Client: Which surface of the target, a DUF4176 domain-containing protein from an unclassified Bifidobacterium, does my 91-residue minibinder cover?

The target sequence, possibly one domain of the protein, is: MFRTDEWLPIGSVVHVEDTNRLLMIAGAMQRDEATGKLWDYMGYPYPEGSTDPLKGVLFNKSGVDGVYSIGYLPAEGLNYLQMLKENEPEYLKAKEQAGSGADSVPADDGDEPAGDGGEA

The starting binder is: HEEDEDEDEEEEEKLEKILDRILDELFEFAAAIRKYPELTEDFNELQQKAQKLFNAFFYGRLPDPEETKKELKEIAKLAAKLRKKIAEKEQ

Here is the predicted structure of the unmutated complex.
């Protein structure tokens, strides 16, 4: 049931390896605009959610090492997950071409300057 | 290896497989709802019961075994009813 190699619904609460916080999944097949790389998910720290929508944590399915809650699955939600599954071959091709980083490393630590006081 | 631990793991694996089957059925029904949106309320009733068990399973807060079996029976009845209604629409 909801194996981590399958697409989890938006709103699912997960743990990602090498992180200290639970994350709520807020997007799938996400592009890091700074690097052009593609990531399976974007999530926000749970329970705070999106305090800064530009500071989401990017991660891959392979980085998920725990599932704590499955997001709400109306018919439209299940159809969306099925559409993700059907599009996955092209997504994986584009992801490989975009040079995605390590599957379990959050992208905004490696690809953007940290939000230190000097850059605000 | 202990007998109690083995029985608990076996029961949890059986439940997980049942929940996987329910999820597969939900995907199938959700595709049909796109064609027959008038069945949305029947789907919602099934989905809400299933969703409750999915989350209870992940949080480790399943009802006692007898209540869990009762809920699974209700889900099976709702799934069979919805499958019949979909089949009638496709005649």
């Amino acid at each position: 049931m909801f194996r981590t190699d399958e697409w989890l619904p938006i709103g699912s609460v997960v743990h990602v390896e090498d992180t200290n916080r639970l994350l709520m999944i807020a997007g799938a097949m996400q592009r890091d605009e700074a690097t052009g790389k593609l990531w399976d998910y974007m999530g926000y720290p749970y329970p705070e959610g999106s305090t800064d929508p530009l500071k989401g944590v990017l991660f891959n399915k392979s980085g998920v090492d725990g599932v704590y809650s499955i997001g709400y699955l109306p018919a439209e939600g299940l159809n969306y997950l099925q559409m993700l599954k059907e599009n996955e071959p092209e997504y994986l091709k584009a992801k490989e071409q975009a040079g995605s980083g390590a599957d379990s490393v959050p992208a905004d630590d490696g690809d953007e300057p940290a939000g230190d006081g000097g850059e605000a | 290896h202990e007998e109690d631990e083995d029985e608990d793991e076996e029961e949890e694996e059986k439940l997980e497989k049942i929940l996987d089957r329910i999820l597969d059925e939900l995907f199938e029904f959700a595709a049909a709802i796109r064609k027959y949106p008038e069945l949305t309320e029947d789907f919602n009733e099934l989905q809400q019961k299933a969703q409750k068990l999915f989350n209870a399973f992940f949080y480790g807060r399943l009802p006692d075994p007898e209540e869990t079996k009762k809920e699974l029976k209700e889900i099976a009845k709702l799934a069979a009813k919805l499958r019949k209604k979909i089949a009638e629409k496709e005649q």

Consultant: Its first two helices cover the target's N-terminus, Met1 to Arg3, and a stretch from Val67 to Gln82 that runs from a strand through a loop into a helix. Every structure and binding outcome here is computed rather than measured. Each candidate is compared with the template, the best design so far, and all substitutions are in the binder.

Client: Do phenylalanine 27 to tryptophan and alanine 30 to proline together push affinity up or down?

Consultant: Far down, by prediction. In the template's first helix, Phe27 rests on the target's Leu78 and Leu81, while Ala30 meets Ala75 and Leu78 and its backbone hydrogen-bonds to Asn79. The candidate has no reliable bound structure. Proline may disrupt the helix and tryptophan may crowd the site, but their effects cannot be separated.

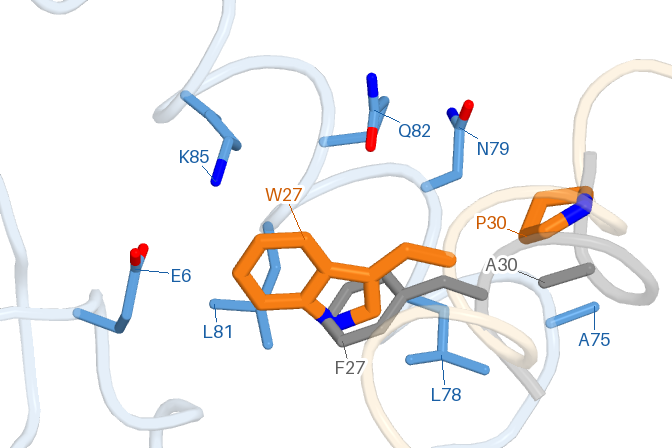
Phenylalanine 27 to tryptophan and alanine 30 to proline, with old side chains gray, new ones orange and target residues, including Ala75, Leu78, Asn79 and Leu81, blue. The close-ups each come from a single predicted structure, whose polar contacts are dashed; some don't hold up in repeat predictions, and the text doesn't count them.

Client: Is binding preserved, improved or reduced following glutamate 16 to aspartate with lysine 70 to alanine?

Consultant: Improved, the prediction says, and this becomes the template. Glu16, in the first helix, only grazes the target's Met1, whereas the shorter Asp16 lies against it and hydrogen-bonds to its backbone. Binder position 70, in the third helix, makes no lasting target contact either way, and Tyr59 loses touch with the target's Tyr68. The new hydrogen bond could explain the gain, but neither substitution is tested alone.

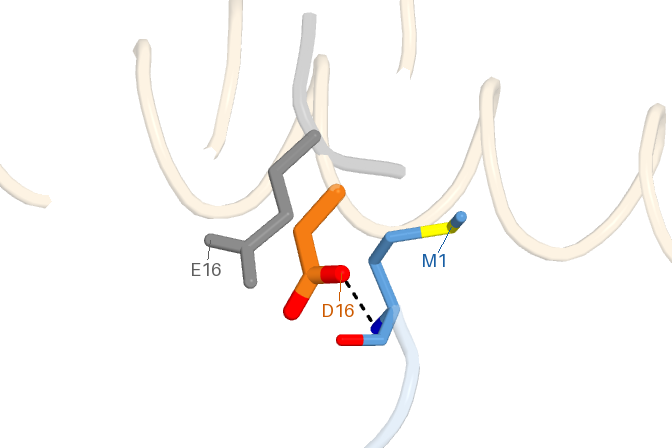
Glutamate 16 to aspartate beside the target's Met1.

Client: Does phenylalanine 58 to valine weaken the interaction?

Consultant: No, it is predicted to tighten, so Val58 joins the template. From the second helix, Phe58 reaches the target's Met1, Phe2, Val67 and Ile70; valine keeps only Val67 and Ile70. Lost contacts do not explain a gain, though a smaller hydrophobic group may let the helix settle more comfortably.

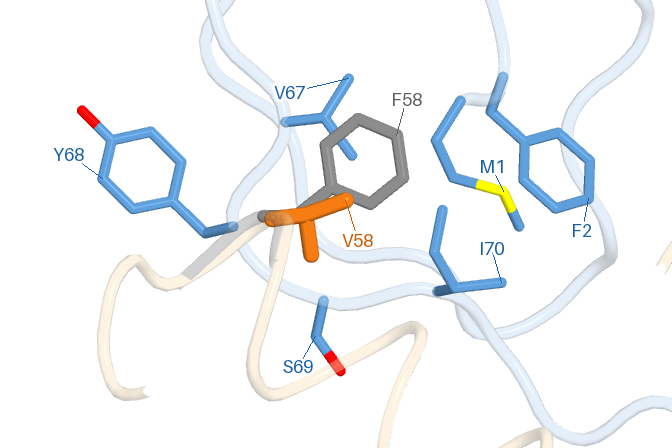
Phenylalanine 58 to valine among the target's Met1, Phe2, Val67 and Ile70.

Client: I'd welcome your opinion on whether glutamate 45 to glutamine moves affinity up or down.

Consultant: Neither direction, it seems from the prediction, and the template stays. This second-helix position has no persistent contact with the target before or after, so its charge probably matters little.

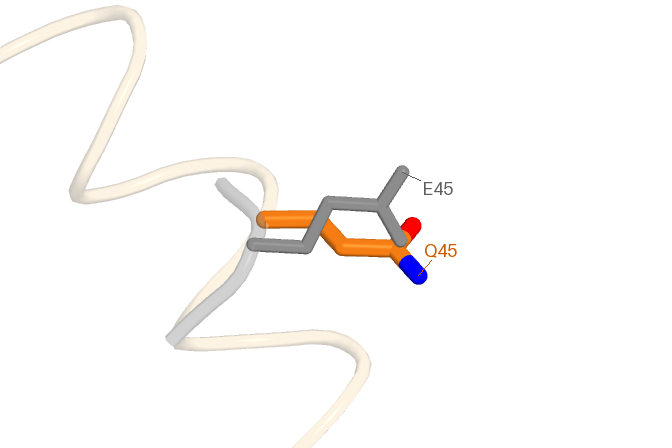
Glutamate 45 to glutamine, with no target residue near enough to draw.

Client: Is binding preserved, improved or reduced with asparagine 55 to tyrosine?

Consultant: Greatly reduced, by prediction. Asn55, in the second helix, hydrogen-bonds to the target's Ser69 and the backbone of Ile70. With tyrosine, no trustworthy complex emerges. A large ring presumably cannot reproduce the small amide's bonding geometry.

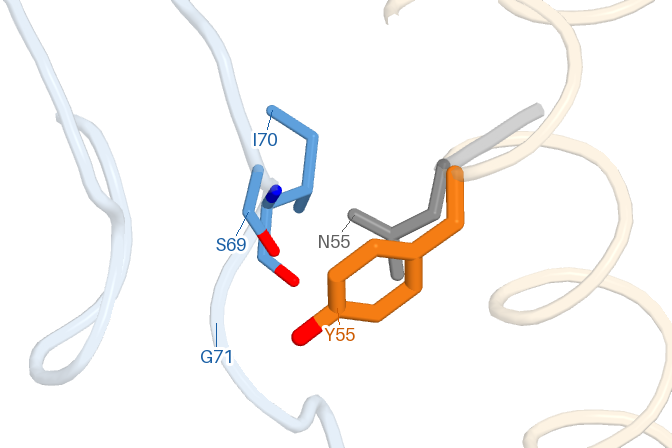
Asparagine 55 to tyrosine, overlaid on the template's pose near the target's Ser69 and Ile70.

Client: Does glutamine 47 to tryptophan weaken the interaction?

Consultant: Yes, the predicted weakening is severe. Gln47, also in the second helix, lies along the target's Tyr72 and Leu73 and hydrogen-bonds to the Leu73 backbone. The candidate's placement is too uncertain to read contacts from, but tryptophan probably forfeits that bond and crowds the loop.

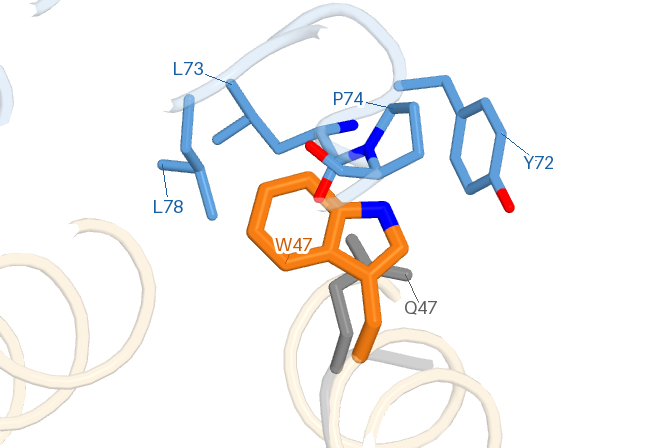
Glutamine 47 to tryptophan, superimposed on the template's pose by the target's Tyr72, Leu73 and Pro74.

Client: Does phenylalanine 43 to tryptophan send affinity up or down?

Consultant: Sharply down, as computed. Phe43, in the second helix, nestles against the target's Pro74, Ala75 and Leu78, a nonpolar patch where the loop becomes helix. Tryptophan yields no dependable binding position, which suggests the larger ring does not fit.

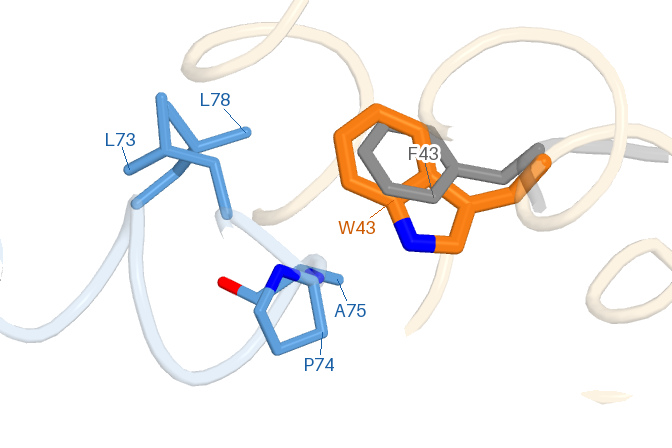
Phenylalanine 43 to tryptophan, placed on the template's pose against the target's Pro74, Ala75 and Leu78.

Client: And pairing phenylalanine 43 to tryptophan with tyrosine 59 to proline: is binding preserved, improved or reduced?

Consultant: Heavily reduced in the prediction. Trp43 reaches the target's Ala75 and Leu78 but misses Pro74, and Pro59 meets Val67 where Tyr59, in this comparison, touches Tyr68. The binder's Ile33, Arg34 and Val58 lose contacts too. Proline may strain the second helix, but tryptophan alone already fares very poorly.

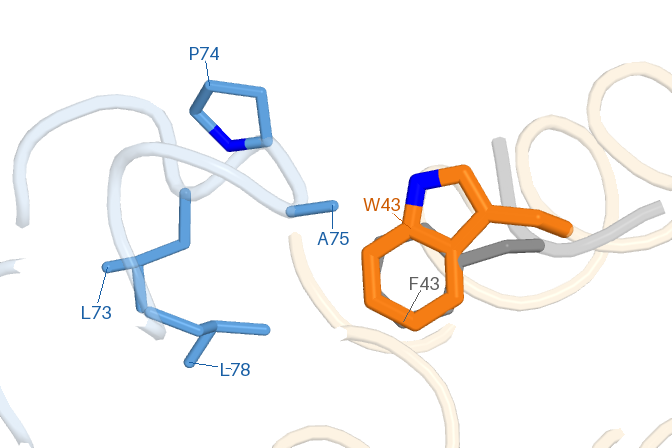
Phenylalanine 43 to tryptophan in the paired candidate, near the target's Pro74, Ala75 and Leu78.

Client: Does isoleucine 33 to tyrosine weaken the interaction?

Consultant: Yes, by a large predicted margin. Both side chains touch the target's Ala75 from the first helix, and the binder's Leu26 even gains contact with Leu78. The contacts do not account for the drop; perhaps the long, polar-tipped ring is awkward here.

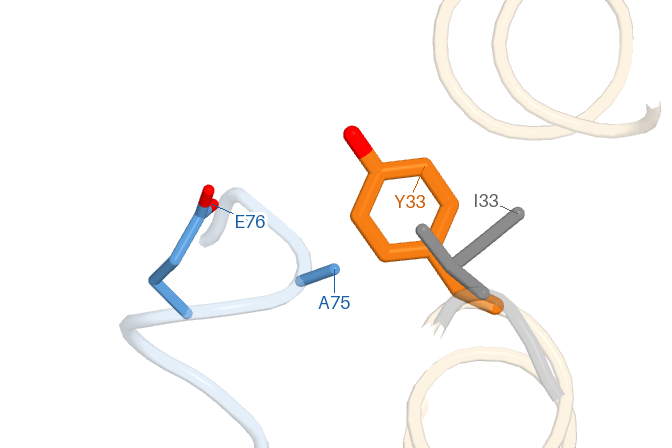
Isoleucine 33 to tyrosine near the target's Ala75 and Glu76.

Client: What is your view of alanine 31 to glycine: affinity up or down?

Consultant: Neither, as modelled, so we keep the template. Both residues merely brush the target's Asn79 from the first helix, so the methyl group apparently contributes little.

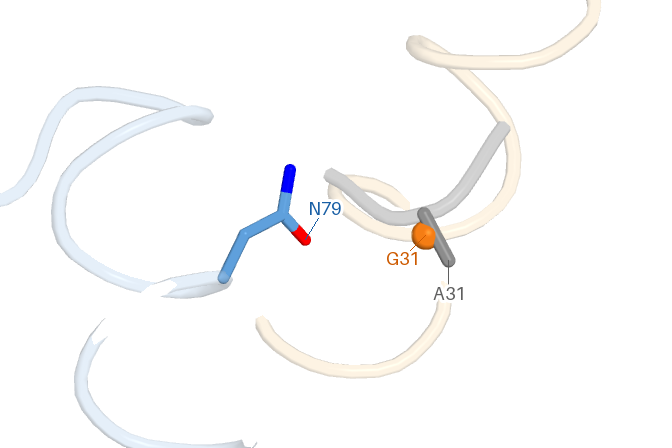
Alanine 31 to glycine next to the target's Asn79.

Client: Is binding preserved, improved or reduced after phenylalanine 43 to isoleucine?

Consultant: Much reduced, computationally. Where phenylalanine covers the target's Pro74, Ala75 and Leu78, isoleucine only skims Ala75. The binder's Leu26 and Asn44 pick up Leu78 and Pro74 respectively, while Arg34 loses Asn79. Given the tryptophan result, I infer that this patch needs a particular shape as well as hydrophobicity.

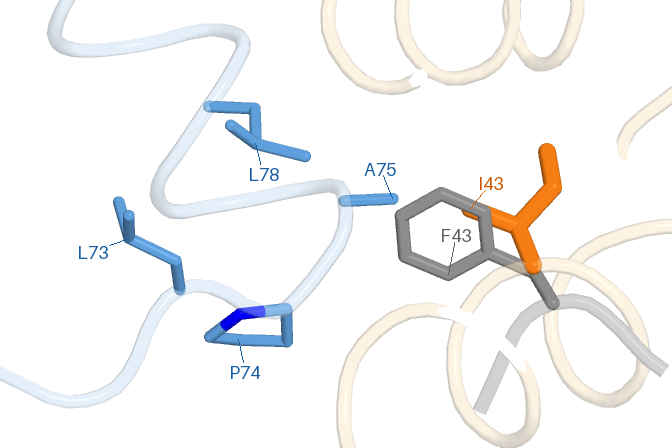
Phenylalanine 43 to isoleucine facing the target's Pro74, Ala75 and Leu78.

Client: Does phenylalanine 27 to glutamine weaken the interaction?

Consultant: Yes, it weakens the predicted interaction. Phe27 spans the target's Leu78, Leu81 and Gln82; glutamine keeps only Leu78 and hydrogen-bonds to Arg3. Contacts at the target's N-terminus rearrange, with the binder's Asp16 leaving Met1 for Phe2, and Ile33 loses Ala75. The new bond seems poor compensation for uncovering a leucine-rich surface.

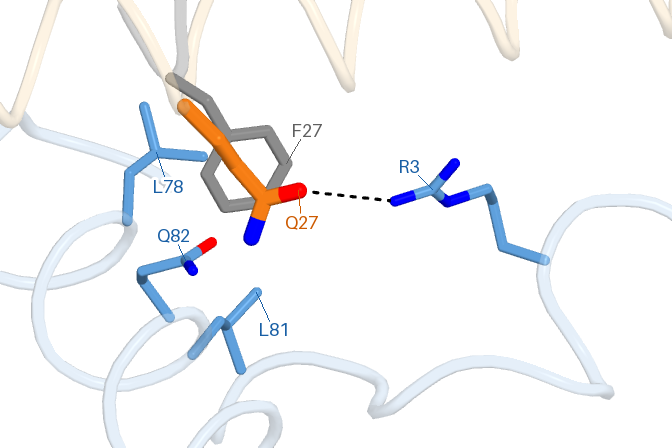
Phenylalanine 27 to glutamine amid the target's Arg3, Leu78, Leu81 and Gln82.

Client: Would you expect tyrosine 59 to glutamine to push affinity up or down?

Consultant: Up, according to the prediction, and Gln59 enters the template. Tyr59, late in the second helix, leans on the target's Tyr68, whereas glutamine hydrogen-bonds to that residue's backbone. A flexible amide plausibly suits this exposed strand backbone better than a ring does.

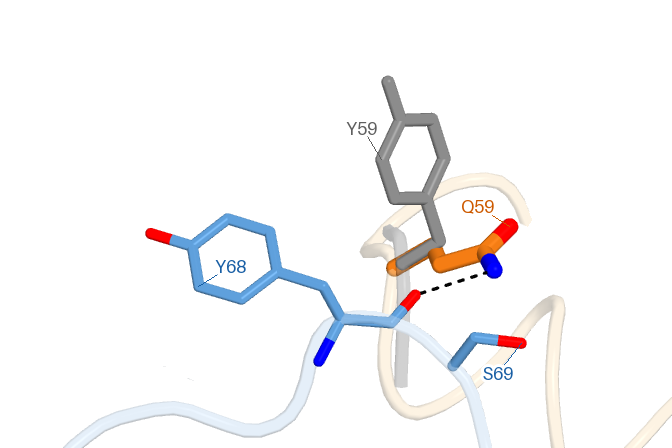
Tyrosine 59 to glutamine alongside the target's Tyr68 and Ser69.

Client: Is binding preserved, improved or reduced following alanine 31 to glutamate?

Consultant: Preserved, by prediction, and the template stands. Like alanine, glutamate hardly reaches the target's Asn79, although the binder's Asp16 loses some contact with Met1. Taken with glycine, this suggests a tolerant position at the rim.

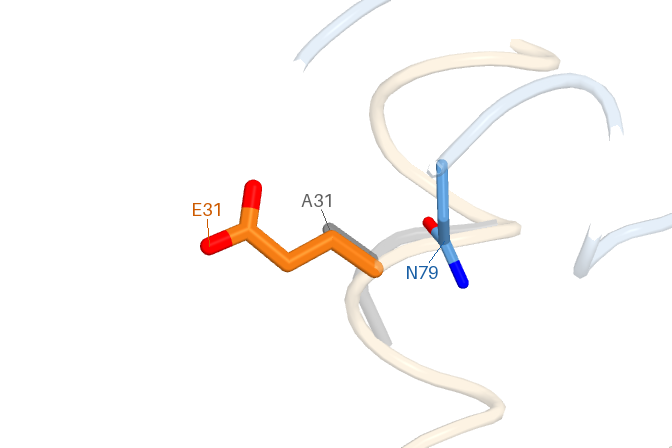
Alanine 31 to glutamate close to the target's Asn79.

Client: Does proline 65 to alanine weaken the interaction?

Consultant: No, the modelled interaction is essentially unaffected, so Pro65 stays. Neither residue engages the target consistently from this spot in the third helix.

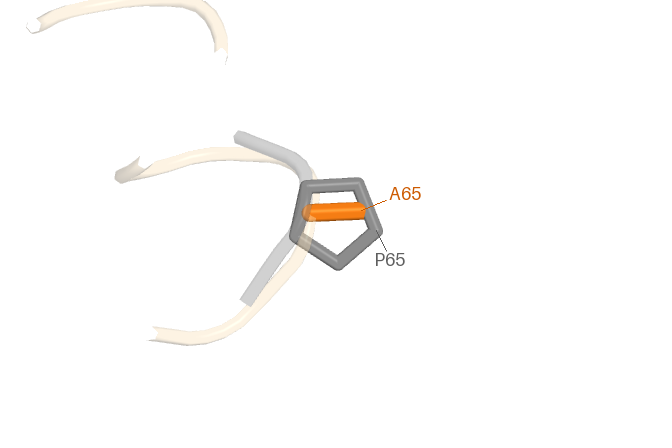
Proline 65 to alanine, with no target residue within drawing range.

Client: How about glutamine 51 to histidine: does affinity go up or down?

Consultant: Neither direction is predicted, and the template is unchanged. Gln51, in the second helix, hydrogen-bonds to the backbone of the target's Ile70, Gly71 and Leu73. Histidine keeps the bonds to Ile70 and Gly71 and rests against Gly71 and Leu73. The binder's Gln47 loses its bond to Leu73, while Phe54 gains contact there and Asp20 with Met1. Added packing may offset the lost bonds.

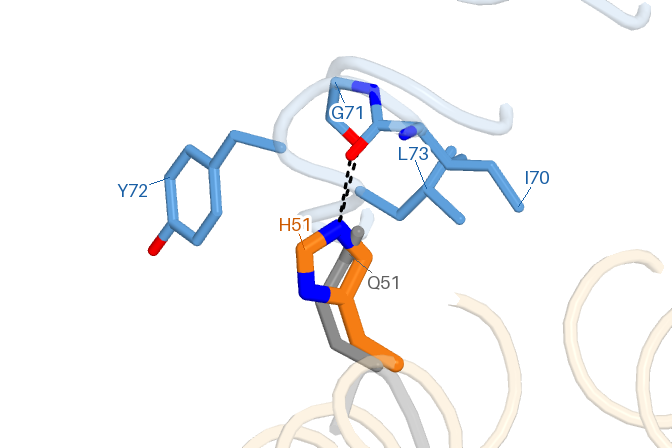
Glutamine 51 to histidine along the target's loop from Ile70 to Leu73.

Client: Is binding preserved, improved or reduced by aspartate 20 to glutamate with phenylalanine 43 to asparagine?

Consultant: Strongly reduced, the prediction indicates. Asp20, in the first helix, hydrogen-bonds to the target's Met1 backbone and forms a salt bridge with Arg3; glutamate simply touches Met1. Asn43 gives up the nonpolar patch except for a glancing contact with Ala75. New contacts from the binder's Leu23, Gln47 and Phe54 do not rescue it. The other results at 43 make asparagine a suspect, but neither substitution is isolated.

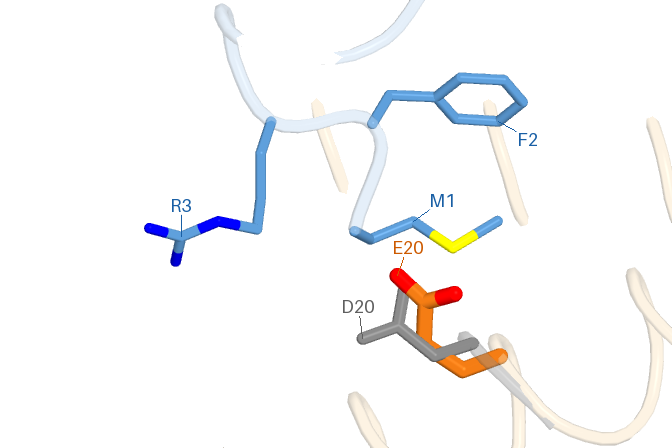
Aspartate 20 to glutamate by the target's Met1, Phe2 and Arg3.

Client: Do aspartate 16 to glutamate and phenylalanine 54 to leucine together weaken the interaction?

Consultant: No, predicted binding is about the same, and the template holds. Glu16 trades aspartate's contacts with the target's Met1 and Arg3 for one with Phe2. Leu54, in the second helix, leaves Met1 and just grazes Ile70. The binder's Asp20 loses its bond to Met1, but Asp24 forms a salt bridge with Arg3, Leu23 meets Arg3 and Gln51 meets Tyr72. The target's N-terminus seems to accept several arrangements, so Asp16 may not be essential.

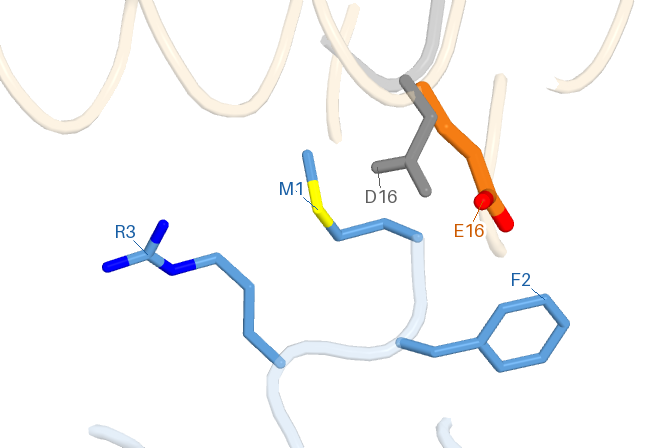
Aspartate 16 to glutamate near the target's Met1, Phe2 and Arg3.

Client: Does asparagine 55 to leucine push affinity up or down?

Consultant: A long way down, as predicted. Leucine touches the target's Ser69 and Ile70 but cannot make asparagine's hydrogen bonds to them, and a new contact between the binder's Leu23 and the target's Met1 does not compensate. Since leucine is close to asparagine in size, the amide itself probably matters.

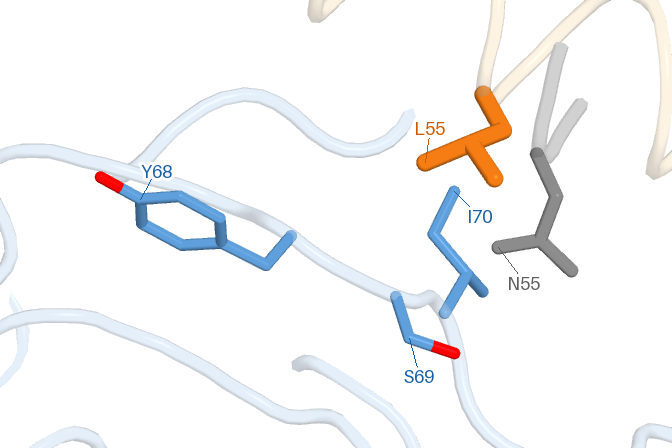
Asparagine 55 to leucine against the target's Ser69 and Ile70.

Client: Which design comes out best overall?

Consultant: The one carrying glutamate 16 to aspartate, phenylalanine 58 to valine, tyrosine 59 to glutamine and lysine 70 to alanine. It is predicted to bind far better than the starting design, with a confidently modelled interface.

Its sequence is: HEEDEDEDEEEEEKLDKILDRILDELFEFAAAIRKYPELTEDFNELQQKAQKLFNAFVQGRLPDPEETKAELKEIAKLAAKLRKKIAEKEQ

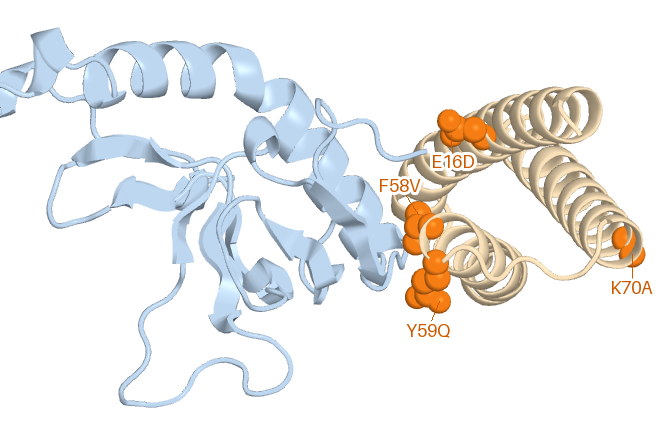
The whole final complex, with the target pale blue, the binder pale orange and side chains that differ from the start as orange spheres.

Client: What does this target want from a binder?

Consultant: The predictions favor closely fitted hydrophobic groups on the target's Pro74, Ala75, Leu78 and Leu81: phenylalanine at binder positions 27 and 43 and isoleucine at 33, with Ala30 alongside. Along the target's Tyr68 to Leu73, they favor side chains that hydrogen-bond to its backbone: glutamine at 47 and 59, asparagine at 55, and glutamine or histidine at 51. Valine does better than phenylalanine at 58, beside the target's Ile70.

At the target's Met1 to Arg3, the best design combines Asp16 and Asp20 with hydrophobic contacts from Leu19, Leu23, Phe54 and Phe57, though this region looks more adaptable. Binder positions 31, 45 and 65 tolerate the substitutions tried. The predictions argue against replacing Phe43, putting large rings at 33, 47 or 55, making 27 polar, or making 55 nonpolar. Proline within the contacting helices also looks risky, although it appears only alongside other substitutions.